The target is Sjogrens syndrome scleroderma autoantigen 1, from Archaea, or possibly one domain of it.

Target sequence: MAAGSEDYLKRMSDALRSGAKMLSEICPVCSSPIFQIDNELWCLRCERRVVKVKEEDEAMAAFTPYVLTRLEGVIASKIDELSALLSKTADPQEVLHITQAIDGLLETLAKSRKLGGETR

Starting nanobody, numbered sequentially along the chain: QVQLVESGGGLVQAGGSLRLSCAASGFTSSIEVMAWFRRAPGKEREFVAAILWREGRTFYTDSVKGRFTISRDHAKNTVSLQMNSLRPEDTAVYYCARTLKDDKGSYWGQGTRVTVSA

Backbone model:
Amino acid sequence: MAAGSEDYLKRMSDALRSGAKMLSEICPVCSSPIFQIDNELWCLRCERRVVKVKEEDEAMAAFTPYVLTRLEGVIASKIDELSALLSKTADPQEVLHITQAIDGLLETLAKSRKLGGETR
Amino acid sequence: QVQLVESGGGLVQAGGSLRLSCAASGFTSSIEVMAWFRRAPGKEREFVAAILWREGRTFYTDSVKGRFTISRDHAKNTVSLQMNSLRPEDTAVYYCARTLKDDKGSYWGQGTRVTVSA
């Protein structure tokens, strides 16, 4: 069970011989140096890939536009349904309820597009 | 007395324009929506246009989009309907209607006749 230190040294030696670069950054878990291997960052003591906050932000940014695009499609469909109902009504109270609903959905759509622009 | 009075109707040739106006008086409650409806001879009353009073957002039935413009004047407490590119099928009695805050019912004007000749 003493293999941890020798195994780490071997992994580090093997990585360096294979062209890995030892960076000045350290692992947030064990404080060992971070190695760059083929554009990936690794802690060789923890044997885990290290992800920079910037890379996490990029993954979230790609996911966010997809979710917002789906939401906007649902909103547009509901606005179309309500617009059809509005055209058929002869009751001013129904006009009020339907127009207020459409207005609220249009406001939500505008907020969704603003969020997408900020993350895109 | 609570009243809605429409004006601006008349006879016009196809392709012409008219501007309808609806003046509201005697109301003490906030307006929520004002709308225009119309009734053609032998047909039921149908929705034409509406405006949310505070928000200013406008709504139109498909057959009038791009030709009619609803607008409001807060100072005069009026709503107007600018009708351009009029067609014979626009011939109808046009009614102004409004709702009040607190859902106290709906109010209608007496109507103004619009006749569009071929």

Every structure and change in binding described here is a computer prediction, not a measurement.

The first variant, R57H+F59L, ranks far worse than the starting nanobody, which remains the parent sequence. Both mutations are in CDR2. In the parent, Arg57 forms salt bridges with the target's Asp103 and Glu107 and lies against its Leu106, while Phe59 rests on target Leu86, Thr99 and Ile102. Histidine is shorter than arginine and mostly uncharged, and leucine lacks the broad face of an aromatic ring. Either loss could matter, but the variant has no reliable predicted pose, and the two effects can't be separated.

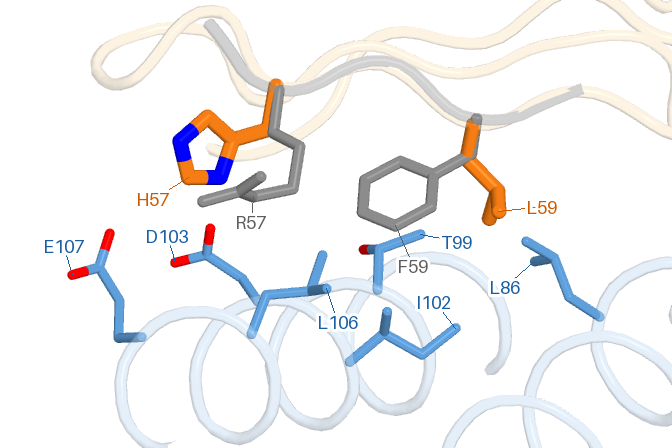
R57H+F59L laid onto the parent's pose, with old side chains in gray, new ones in orange, and target residues, including Leu86, Ile102, Asp103 and Glu107, in blue. These views use one predicted model apiece and draw its polar contacts as dashes; the text follows the consensus of the predictions, so the two can differ.

E55Y, also in CDR2, ranks worse. The binder's Glu55 sits close to the target's Asp103, so removing its negative charge might be expected to ease a repulsion. The tyrosine only grazes that aspartate, though, and may add bulk with no useful surface to rest on.

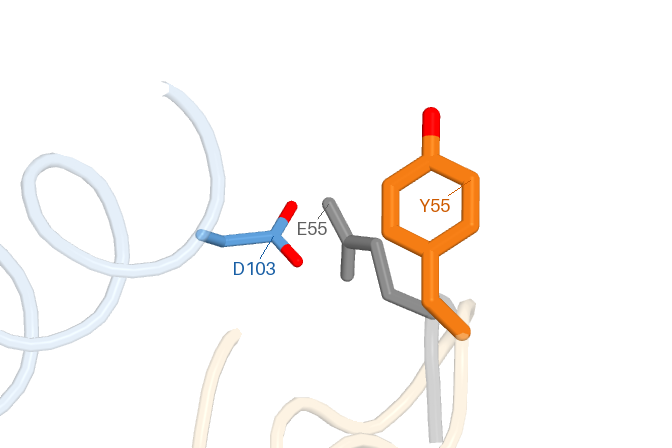
E55Y beside the target's Asp103.

With E55G, the ranking is about the same as the parent's. Glycine also removes the charge near target Asp103, and it makes no lasting contact of its own. This suggests that the repulsion costs little, or that a floppier loop cancels any relief. Glu55 stays.

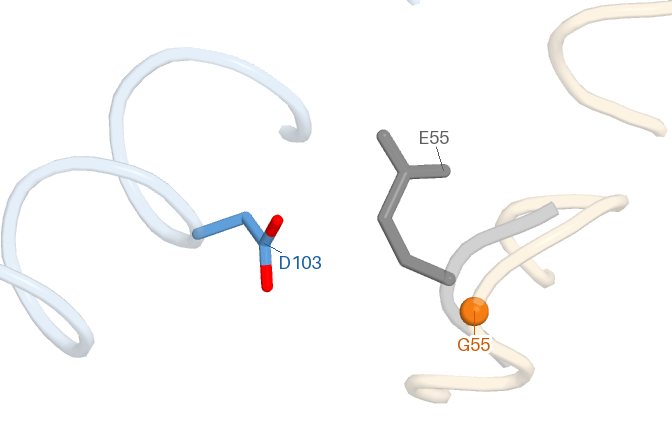
E55G and the target's Asp103.

D103N+S106W, a pair of mutations in CDR3, ranks better. The binder's Ser106 rested against target Pro92 alone. Tryptophan spreads across Pro92, Val95 and Leu96 and forms a hydrogen bond to the backbone of Pro92, a natural fit for a large, mostly nonpolar ring with a hydrogen bond donor. The binder's own Asp103 only brushed target Gln93, whereas Asn103 lies against target Gln100 and hydrogen bonds with it.

The pose shifts as well. Framework Phe47 takes over from Phe37 against the target's Ala90 and adds a hydrogen bond between their backbones. In CDR1, Glu32 and Val33 leave target Leu96, and Glu32 ends up near the target's Asp103. The gain can't be assigned to either mutation alone, and both enter the parent sequence.

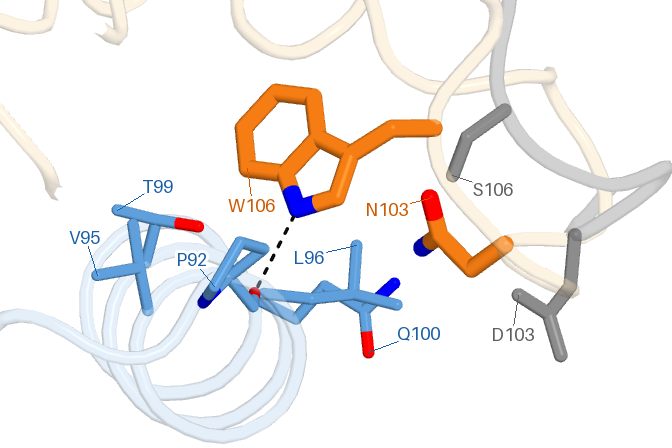
D103N+S106W, with the old binder laid onto the new pose, beside target Pro92, Val95, Leu96 and Gln100.

E32R ranks better than this new parent. In the shifted pose, the binder's Glu32 faced a like charge in the target's Asp103. Arginine reverses that charge and forms salt bridges with both Asp103 and Glu107, which lie about a turn apart on a target helix. Trading repulsion for attraction probably explains the gain, even though the binder's Asn103 loses its close fit against target Gln100. The parent sequence now carries E32R+D103N+S106W.

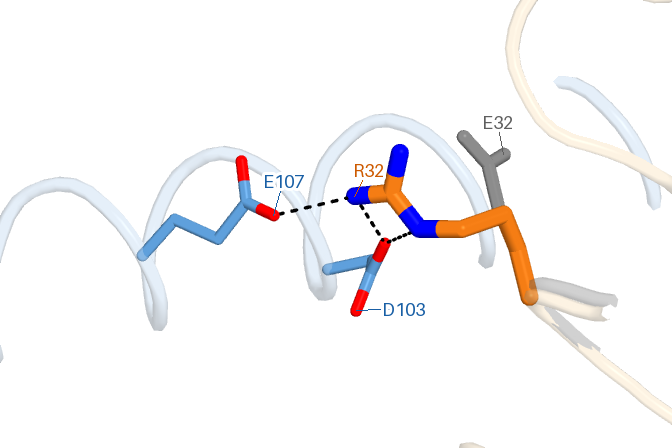
E32R with the target's Asp103 and Glu107.

The CDR2 mutation L52K ranks far worse. Leu52 lies against the target's Asp103, so a positive charge looks like a reasonable match, yet the variant can't be placed on the target with confidence. Perhaps lysine is too long for the space, or its charge is awkward where the binder's Arg32 already pairs with that aspartate. A nearby acid doesn't guarantee that a basic residue will help.

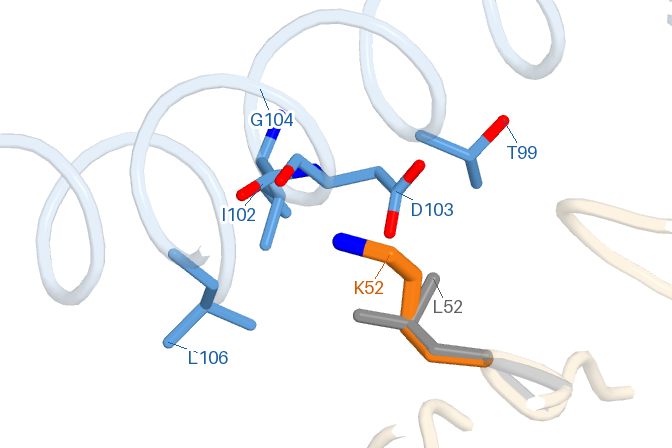
L52K laid onto the parent's pose, near target Thr99, Ile102, Asp103 and Leu106.

For R32N+F59M, the ranking is worse. Asparagine gives up the salt bridges of Arg32 and only skims the target's Asp103. In CDR2, Phe59 covered target Ser83, Leu86 and Ile102, and the slimmer, more flexible methionine keeps only Leu86. Charge pairing and packing are lost together, so either or both may be responsible.

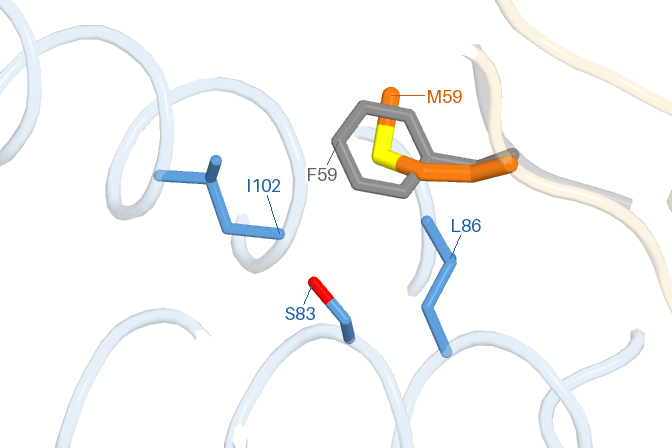
F59M against target Ser83, Leu86 and Ile102.

G105Y, in CDR3, ranks worse than the parent. Glycine makes only glancing contact with the target's Leu96, and tyrosine does no more despite its size. Nearby, the binder's Asn103 settles back against target Gln100, while the binder's Thr99 comes away from Leu96. The ring may disturb the loop, but these contacts don't clearly explain the drop.

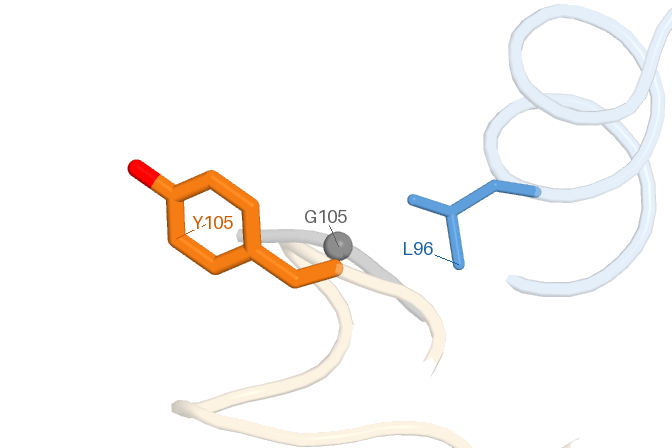
G105Y next to the target's Leu96.

R32V+F59A ranks far worse, and no dependable pose emerges. Valine can't replace the salt bridges from Arg32 to the target's Asp103 and Glu107. Alanine leaves just a methyl group where Phe59 spanned target Ser83, Leu86 and Ile102. The fall is larger than with asparagine and methionine at these positions, plausibly because even less of the original chemistry survives.

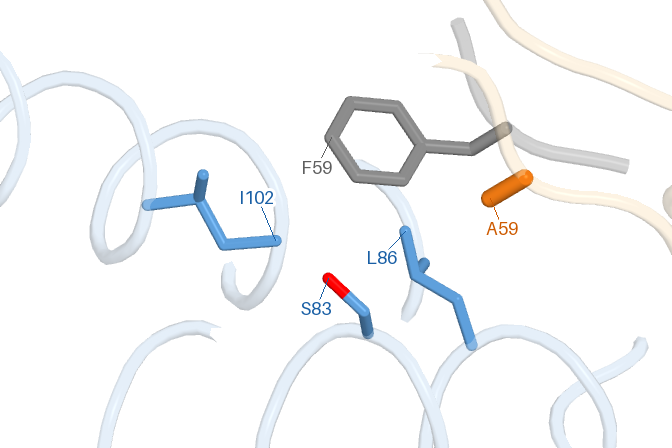
F59A with target Ser83, Leu86 and Ile102.

The CDR3 variant N103E+W106L also ranks far worse. In the parent, Asn103 only lightly touches target Gln100, while Trp106 covers target Pro92, Val95 and Leu96 and hydrogen bonds to the proline's backbone. The variant's pose is too uncertain to read. Tryptophan has more contacts to lose, which makes it the likelier cause, although this pair can't rule out a cost from the new negative charge.

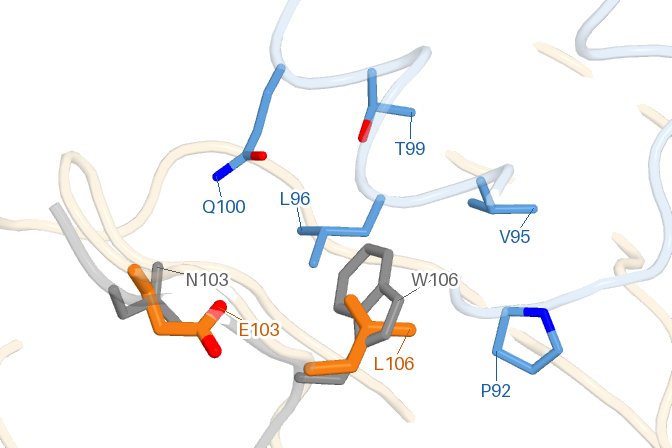
N103E+W106L near target Pro92, Val95, Leu96 and Gln100.

With R32G+T99I, the nanobody ranks far worse. In CDR3, isoleucine keeps the threonine's contact with target Leu96 and adds one with Gln100. In CDR1, however, glycine has no steady hold on the target, and the salt bridges to its Asp103 and Glu107 are gone. Their loss probably outweighs any added packing, though the isoleucine could carry a cost of its own.

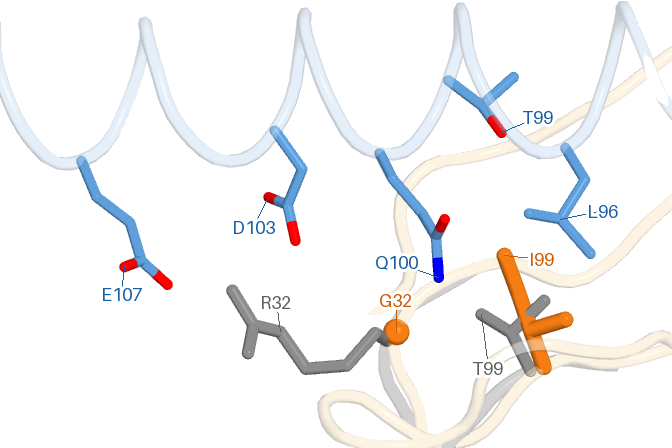
R32G+T99I with target Leu96, Gln100, Asp103 and Glu107.

On its own, W106L ranks far worse, so the earlier pair didn't need N103E to fall that far. Leucine is hydrophobic, but it has neither the wide ring that covers target Pro92, Val95 and Leu96 nor a side chain donor for the backbone of Pro92. With no trustworthy pose, it is unclear whether surface area or the hydrogen bond matters more.

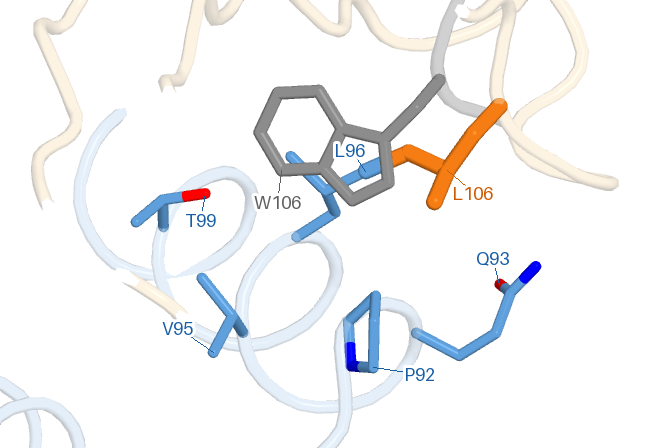
W106L beside target Pro92, Gln93, Val95 and Leu96.

L52S+W106L ranks far worse than the parent and yields no convincing pose. It removes both the leucine that rests on target Asp103 and the tryptophan over the patch around target Pro92. Since W106L alone causes a large drop, this says little about serine at binder position 52.

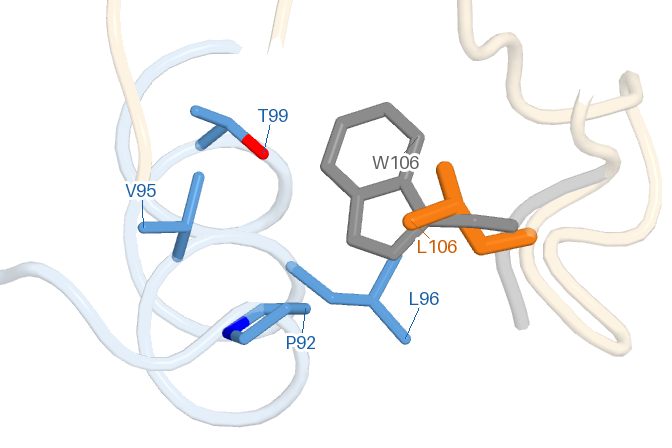
W106L, with the variant laid onto the parent's pose, near target Pro92, Val95 and Leu96.

L52S by itself ranks about level with the parent. Serine gives up the leucine's contact with target Asp103 and just reaches target Leu106. The binder's Arg32 now nestles against that aspartate, while its Glu55 brings a like charge close and its Thr99 loses contact with target Leu96. These changes may offset one another. Leu52 is kept, but it appears dispensable, which suggests that the trouble with L52K came from adding lysine more than from losing leucine.

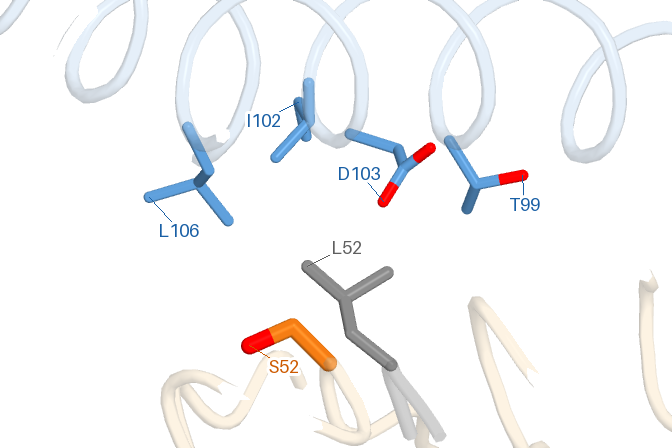
L52S among target Thr99, Ile102, Asp103 and Leu106.

The ranking for R32E+W106L is far worse. Glutamate returns a negative charge to the position that paired with the target's Asp103 and Glu107, and leucine again displaces the CDR3 tryptophan. No reliable pose is available, but each mutation is unfavorable when compared singly, so both may contribute.

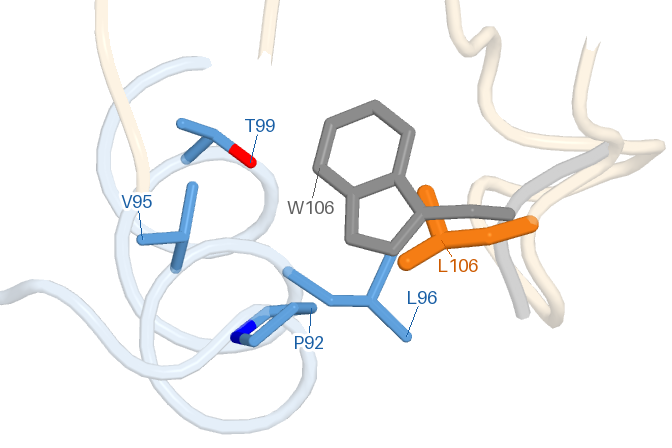
W106L in the variant laid onto the parent's pose, with target Pro92, Val95, Leu96 and Thr99.

E55G+G105N leaves the ranking essentially unchanged, and neither mutation is carried forward. In the current parent, Glu55 leans on the target's Leu106, a contact that glycine drops. Asn105, like the glycine it replaces, hardly meets target Leu96. Unless two effects cancel, neither side chain contributes much, and both positions seem to accept these smaller residues more readily than tyrosine.

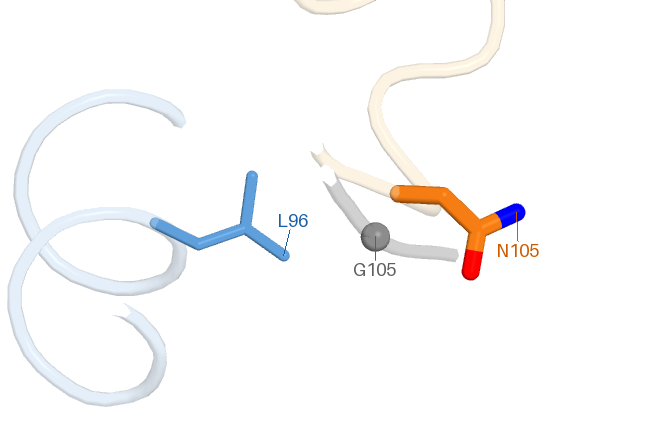
G105N beside the target's Leu96.

W106V ranks far worse, with no pose that can be trusted. Valine is smaller still than leucine, so it is unlikely to span target Pro92, Val95 and Leu96, and its side chain can't hydrogen bond to the backbone there. Together with W106L, this suggests that being hydrophobic is not enough at binder position 106.

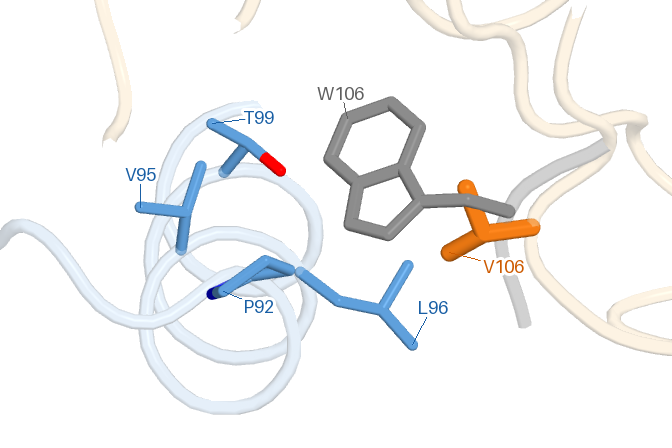
W106V laid onto the parent's pose, beside target Pro92, Val95 and Leu96.

The best design overall is E32R+D103N+S106W. It ranks far better than the starting nanobody, and its interface is predicted with moderate confidence.

Final sequence: QVQLVESGGGLVQAGGSLRLSCAASGFTSSIRVMAWFRRAPGKEREFVAAILWREGRTFYTDSVKGRFTISRDHAKNTVSLQMNSLRPEDTAVYYCARTLKDNKGWYWGQGTRVTVSA

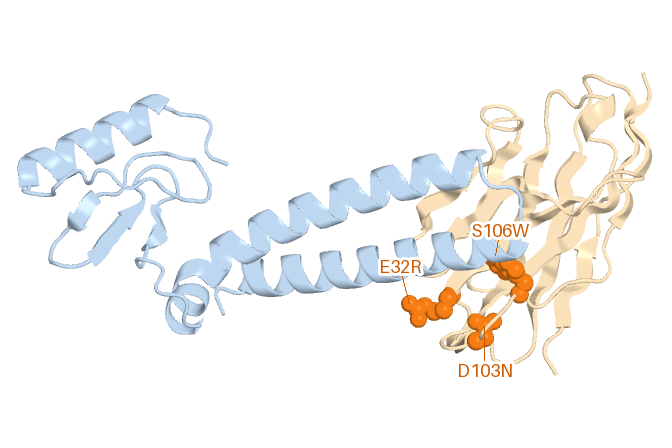
The whole final complex, with the target in pale blue, the binder in pale orange, and the side chains of E32R+D103N+S106W as orange spheres.

Against this target, the predictions favor a binder that covers the nonpolar helical surface and pairs with the acids beside it. The clearest preferences are tryptophan at binder position 106, lying over target Pro92, Val95 and Leu96 with a hydrogen bond to the backbone, and a long, positive arginine at position 32, reaching target Asp103 and Glu107. An aromatic ring at binder position 59, against target Ser83, Leu86 and Ile102, also looks favored, though it is only ever changed alongside another residue. The separate value of the binder's Asn103 is likewise unsettled.

The framework supplies much of the remaining modelled interface, although no variant tests it. Its Phe37, Phe47 and Trp108 together cover target Leu86, Ala90, Pro92 and Val95, while its Thr61 and Asp62 make polar contacts around target Ser87 and Lys88.

There is room for serine at binder position 52, glycine at 55 and probably asparagine at 105, with no predicted gain. The predictions argue against lysine at 52, tyrosine at 55 or 105, a negative charge at 32, and trading the tryptophan at 106 for a smaller aliphatic side chain.